# Editing a minibinder against a Bacillota carrier domain

The binder covered a largely helical surface of a carrier domain-containing protein from Bacillota, where a patch of hydrophobic side chains was bordered by acidic ones. Every structure and binding outcome described here came from prediction, and none was measured.

Target sequence: MLEKLKKIVIKHARKKVTENELTENTDLVKDLCYESINVVQLMADFEANFDFVFEDDEIDFDVICNFGKLSKFVQMKVEANATKQ

Starting binder sequence: SELEKAEEKVKKMLKADKGDEDELEELLFMIFEAIDKMDEDEKIEIFQMLKILVKSGKLDKRQKKFIKIFMKFMKRTTTNEELRKLAEEILELL

This is the structural model for those sequences.
Amino acid sequence: MLEKLKKIVIKHARKKVTENELTENTDLVKDLCYESINVVQLMADFEANFDFVFEDDEIDFDVICNFGKLSKFVQMKVEANATKQ
Amino acid sequence: SELEKAEEKVKKMLKADKGDEDELEELLFMIFEAIDKMDEDEKIEIFQMLKILVKSGKLDKRQKKFIKIFMKFMKRTTTNEELRKLAEEILELL
């Protein structure tokens, strides 16, 4: 899960980065130069690759643009889907 | 220009009776990419066209969601009060 998540974050970054450069406090906007389109693409790719939906109240850029918080959020959604099986 | 490219794509989406959902989503993402390259006056102009698109009833739930994400991000990040107001108006329609 984490490796796939990192690859998607790097894919939409406007700056060349490696997976090892992503830390808990990486800011997608400031550190990876994300713009509006990159955030939309990131969220669309997460929904497709991890099979969940961002609900309206989950469109929260304090979470989405912080790598650590984003990772925890996605892990929680993936774990929630696993328990529904 | 980026504005002219985006306006053409908005017009194409407005004229679509039935389209491949992937194609319409791709057009929408191309519009968003163009907007990020525009100056403030051009962004104001295309936001007016996006408001027309949202009001048209042609967009599905997923397409509306992507516009919502884009507008929430623009509202958060813009320093232009006219753009922020337009983003808020579009969000109210969604």

Binder helix 2 laid F29, F32, E33 and D36 along the target from I37 to A44. Helix 4 placed F66, I69, F70 and F73 around target S36, V40 and F61, and its basic residues reached target E47, D56 and D62. Each variant was built from the best design so far, called the baseline, and compared with it.

## D36Q and R76K

The variant carrying D36Q and R76K underperformed the starting design in silico. On helix 2, glutamine lay against target I37 as aspartate had. On helix 4, lysine kept arginine's salt bridge to target D62 but lost its packing against F61, and binder F29 left target Q41. Reduced packing may have been the cost, and neither edit was kept.

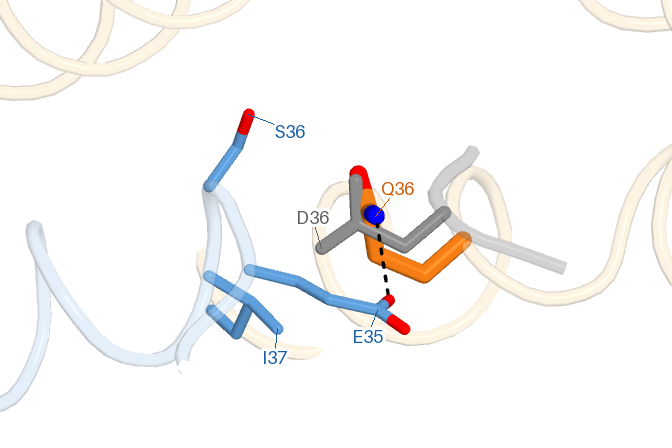
D36Q beside target E35, S36 and I37, with the old side chain in gray, the new one in orange and target residues in blue. Throughout, dashed lines are the polar contacts of just the one model drawn; the text follows the consensus of the predictions, so the two can differ.

## R62L and K72E

Together, R62L and K72E underperformed by a wide margin in silico. Leucine could not replace arginine's salt bridge to target E47 and found no lasting partner. Glutamate at 72 still rested on target F61. Both edits made helix 4 less positive, which probably suited the acidic border poorly.

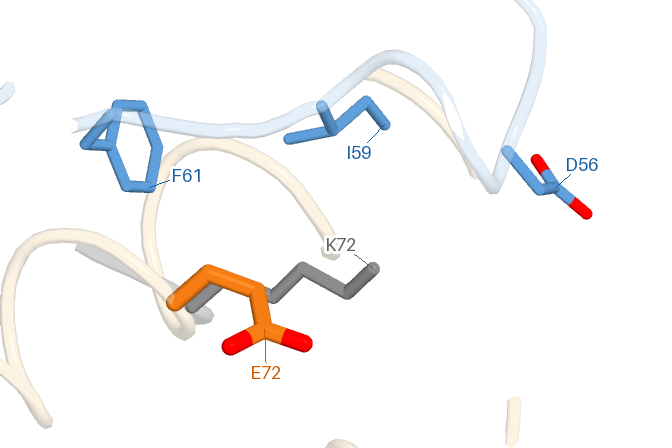
K72E with target D56, I59 and F61.

## R62H and F66N

Pairing R62H with F66N gave a variant that greatly underperformed in silico. Histidine also lost the bridge to target E47. Binder F66 had covered target V40 and A44, whereas the small, polar asparagine only grazed V40. Losing both a charge pair and hydrophobic cover plausibly outweighed new hydrogen bonds from binder K72 to the target backbone.

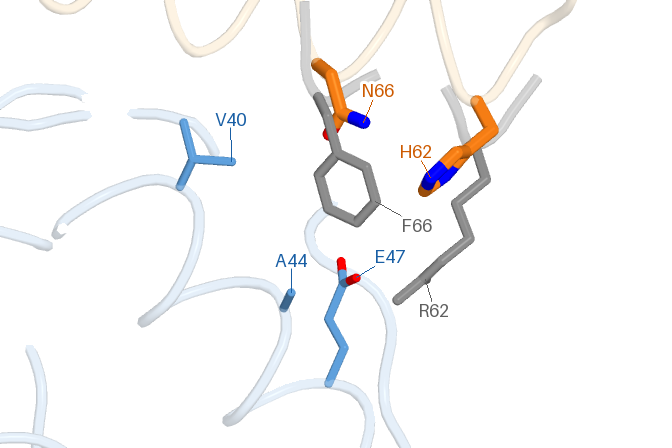
F66N and R62H with target V40, A44 and E47.

## E33M and K72H

With E33M and K72H, the design underperformed in silico. Methionine took over glutamate's contact with target I37, and histidine took over lysine's with target F61. These unchanged partners did not explain the decline, and the starting design remained the baseline.

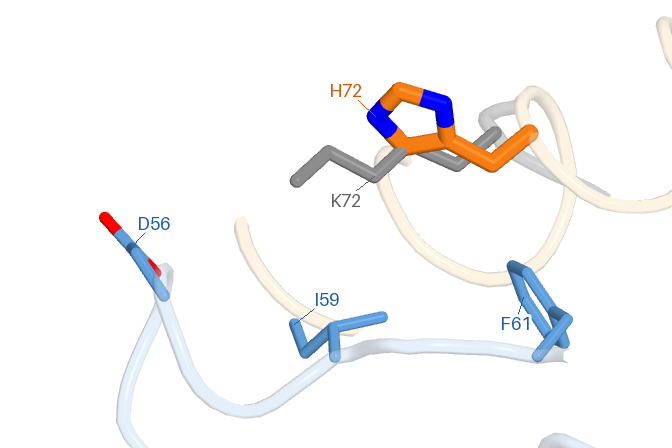
K72H near target D56, I59 and F61.

## F29Y and D36F

The helix 2 edits F29Y and D36F underperformed severely in silico. Binder F29 had touched target V40, Q41 and A44, while tyrosine met I37 and Q41. Phenylalanine at 36 reached target S36 as well as I37. The binder shifted, separating its F32 from target I37 and V40 and its R62 from target E47. The added bulk may not have fitted the original pose.

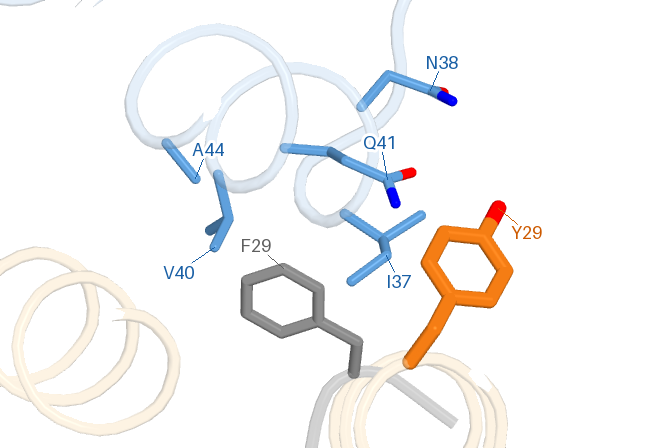
F29Y among target I37, N38, V40, Q41 and A44.

## D36V and F70Y

The combination of D36V and F70Y outperformed the baseline in silico. Valine at 36 lay against target R14 and E35, where aspartate had touched I37. Tyrosine at 70 preserved the ring's contacts with target S36 and V40 and added I37. Binder E33 gained a salt bridge to target R14, although binder F29 lost target A44 and binder F32 lost target V40.

Removing a negative charge near target E35 may have helped, as may the wider reach of tyrosine, but their effects could not be separated. Both edits entered the baseline.

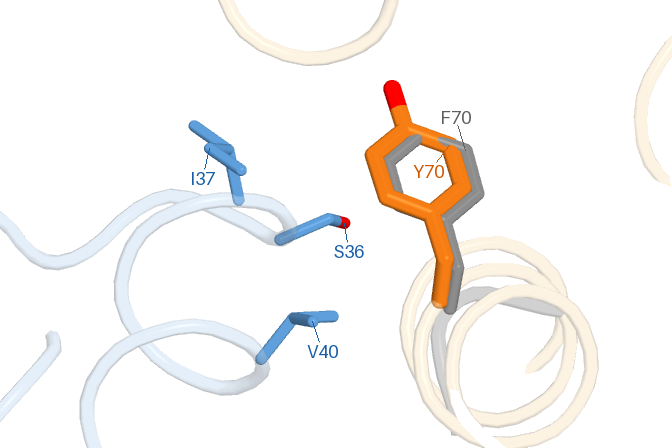
F70Y with target S36, I37 and V40.

## F29W and E33R

Against this new baseline, F29W with E33R underperformed in silico. Tryptophan kept target V40 and Q41 but exchanged I37 for A44. Arginine at 33 gave up glutamate's bridge to target R14 and settled on I37, while binder V36 lost target E35. Reversing a charge beside a target arginine was a likely penalty, and both edits were dropped.

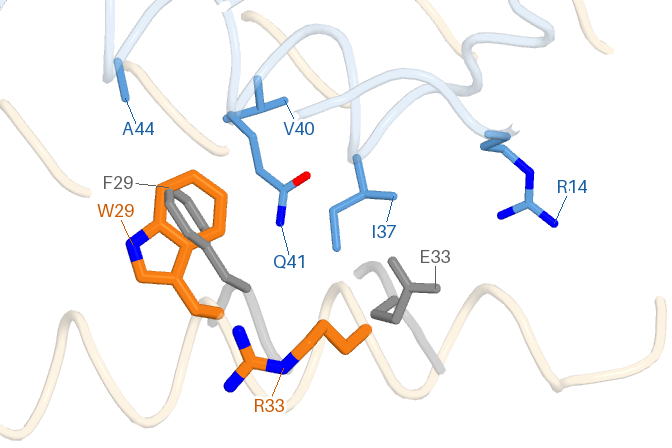
F29W and E33R with target R14, I37, V40, Q41 and A44.

## F73H and R76M

Introducing F73H and R76M on helix 4 produced a variant that outperformed in silico. Histidine gave up phenylalanine's contacts with target V29 and E35, retained S36, V39 and F61, and formed a hydrogen bond to S36. Methionine stayed on target F61 without arginine's bridge to D62.

A ring able to pack and hydrogen bond plausibly suited a site where serine adjoined hydrophobic residues, and methionine offered a flexible nonpolar partner for an aromatic ring. Either could have supplied the gain, and both were carried forward.

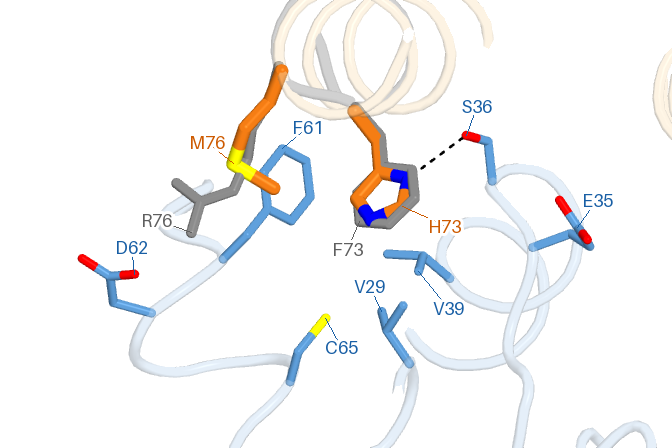
F73H and R76M with target V29, E35, S36, V39, F61, D62 and C65.

## F29W and K68R

F29W, now combined with K68R, underperformed the updated baseline in silico. Tryptophan touched target I37, V40 and Q41, just as phenylalanine had. Arginine at 68 only brushed target D56, with which lysine had formed a salt bridge, and binder R62 lost target E47. Conserving charge apparently did not conserve the geometry of these pairs.

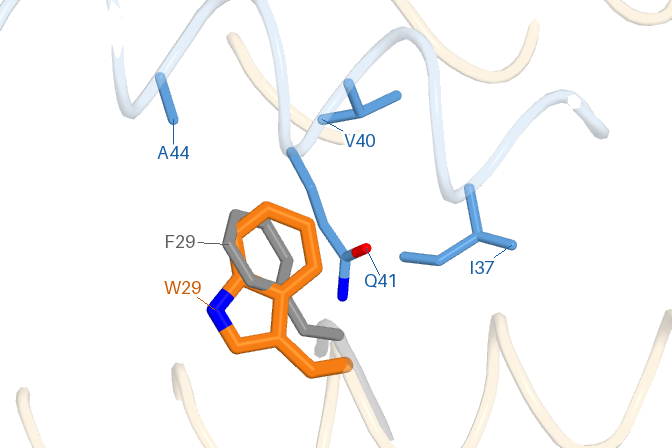
F29W beside target I37, V40, Q41 and A44.

## K37Y and M76K

The variant with K37Y and M76K roughly matched the baseline in silico. Binder K37 had lacked a stable partner, whereas tyrosine hydrogen bonded to target R14. Lysine at 76 kept methionine's contact with target F61 and added a bridge to D62. The extra polar contacts brought no net benefit, perhaps because they competed with water, and the baseline stood.

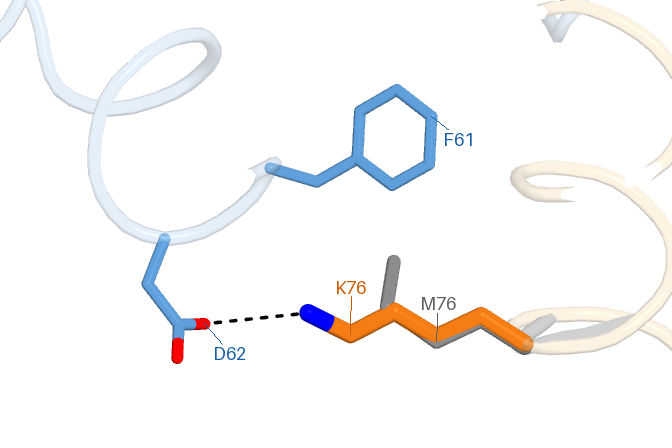
M76K with target F61 and D62.

## E33F and H73A

E33F and H73A together underperformed heavily in silico. Phenylalanine at 33 forfeited the bridge to target R14 and scarcely reached I37. Alanine at 73 still touched target S36, V39 and F61, but could not make histidine's hydrogen bond. Binder I69 also lost target F61. Each edit removed a specific polar interaction, so either may have contributed.

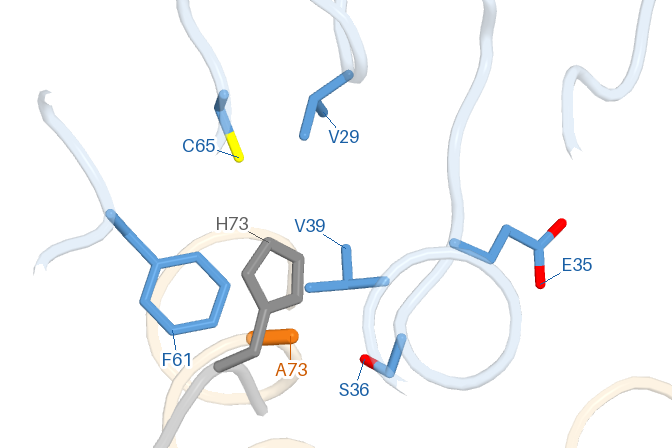
H73A among target V29, E35, S36, V39, F61 and C65.

## K72M and M74E

A design bearing K72M and M74E underperformed by a large margin in silico. Methionine at 72 added target I59 to the existing F61 contact, but glutamate at 74 lost methionine's contact with target S36. The binder moved, drawing its F29 off target V40 and Q41 and its F32 off I37. Redistributing charge along helix 4 may have disturbed how both helices sat.

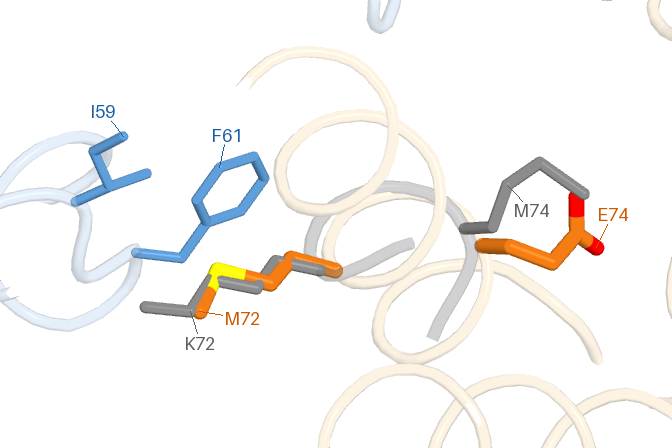
K72M and M74E with target I59 and F61, the old binder superimposed on the new pose.

## F29W and I69L

When F29W accompanied I69L, the variant underperformed in silico. Tryptophan again kept phenylalanine's partners. Binder I69 had spanned target V40, M43, I59 and F61, but the differently branched leucine missed F61. Binder K65 also lost target F54, and binder R62 lost target E47. Shape at 69 may have mattered, although every variant containing F29W had underperformed.

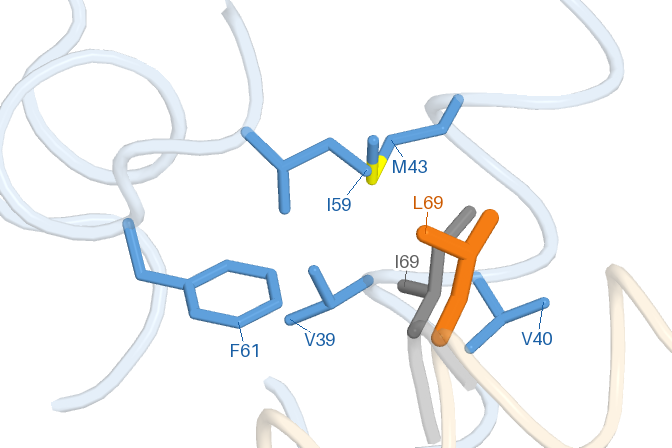
I69L with target V39, V40, M43, I59 and F61.

## K65E and M76R

The edits K65E and M76R sharply underperformed in silico. Binder K65 had bridged to target E47 while packing against F54 and hydrogen bonding to its backbone, and binder M76 had rested on target F61. The variant could not be placed reliably, so its contacts were unknown. Because earlier baselines had accommodated arginine at 76, repulsion between binder E65 and target E47 seemed the likelier cause.

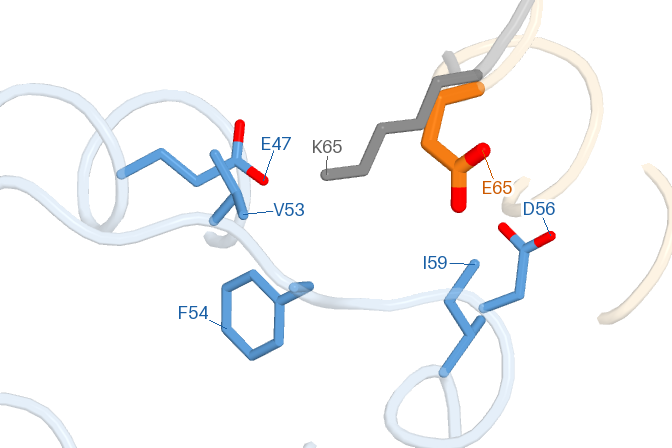
K65E with target E47, V53, F54, D56 and I59, the variant superimposed on the earlier design's pose.

## F29M and K68P

Combining F29M with K68P left the design underperforming greatly in silico. Methionine kept target I37 and Q41 but lost V40. Proline removed lysine's bridge to target D56 and, lacking a backbone amide hydrogen, may have distorted helix 4. The bridge from binder E33 to target R14 also disappeared.

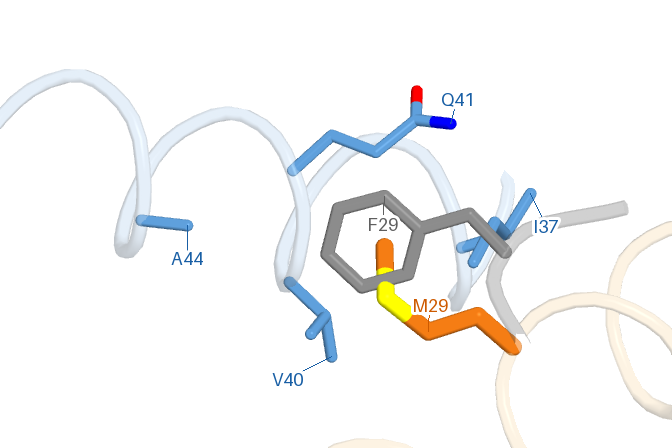
F29M near target I37, V40, Q41 and A44.

## M74E and M76K

With M74E and M76K, the variant underperformed drastically in silico. Both residues kept the methionines' packing, while glutamate added a hydrogen bond to target S36 and lysine a bridge to target D62. On helix 2, however, binder F29 lost target I37 and Q41, and binder E33 lost target R14. M76K had been tolerated alongside K37Y, whereas both M74E variants fared very poorly, which pointed to the glutamate without isolating it.

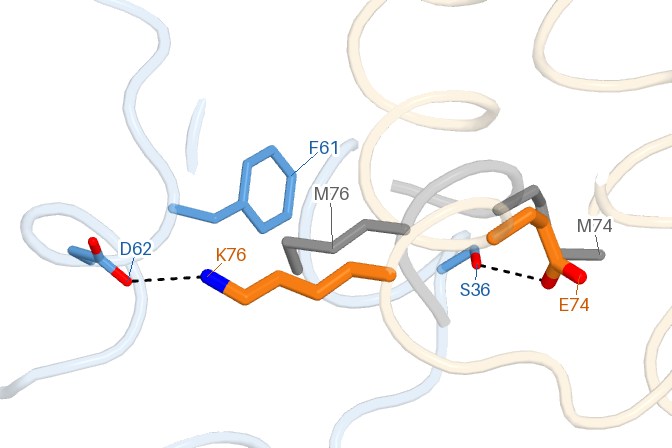
M76K and M74E with target S36, F61 and D62.

## The design with D36V, F70Y, F73H and R76M

The best design overall carried D36V, F70Y, F73H and R76M. It far outperformed the starting binder in silico, and its interface was predicted with confidence.

Final binder sequence: SELEKAEEKVKKMLKADKGDEDELEELLFMIFEAIVKMDEDEKIEIFQMLKILVKSGKLDKRQKKFIKIYMKHMKMTTTNEELRKLAEEILELL

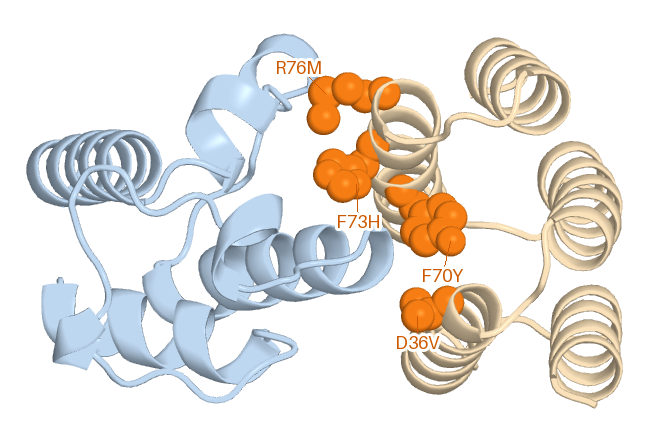
The whole final complex, with the target in pale blue, the binder in pale orange and side chains that differ from the start as orange spheres.

The predictions favored a hydrophobic center, with binder F29, F32, F66 and Y70 over the target helix bearing I37 and V40, and binder I69 reaching target M43, I59 and F61. Nearby, they favored a small nonpolar residue at binder position 36, a hydrogen-bonding ring at 73 and methionine at 74. Long side chains at 72 and 76 covered target F61. At the rim, the preferred charges were complementary: binder R62 and K65 for target E47, binder K68 for target D56, and binder E33 for target R14.

Because edits came in pairs, these individual preferences remained inferences. The predictions argued against new acidic residues or proline in helix 4, a small polar residue at 66, replacing binder F29, and sacrificing the salt bridges to target R14, E47 or D56.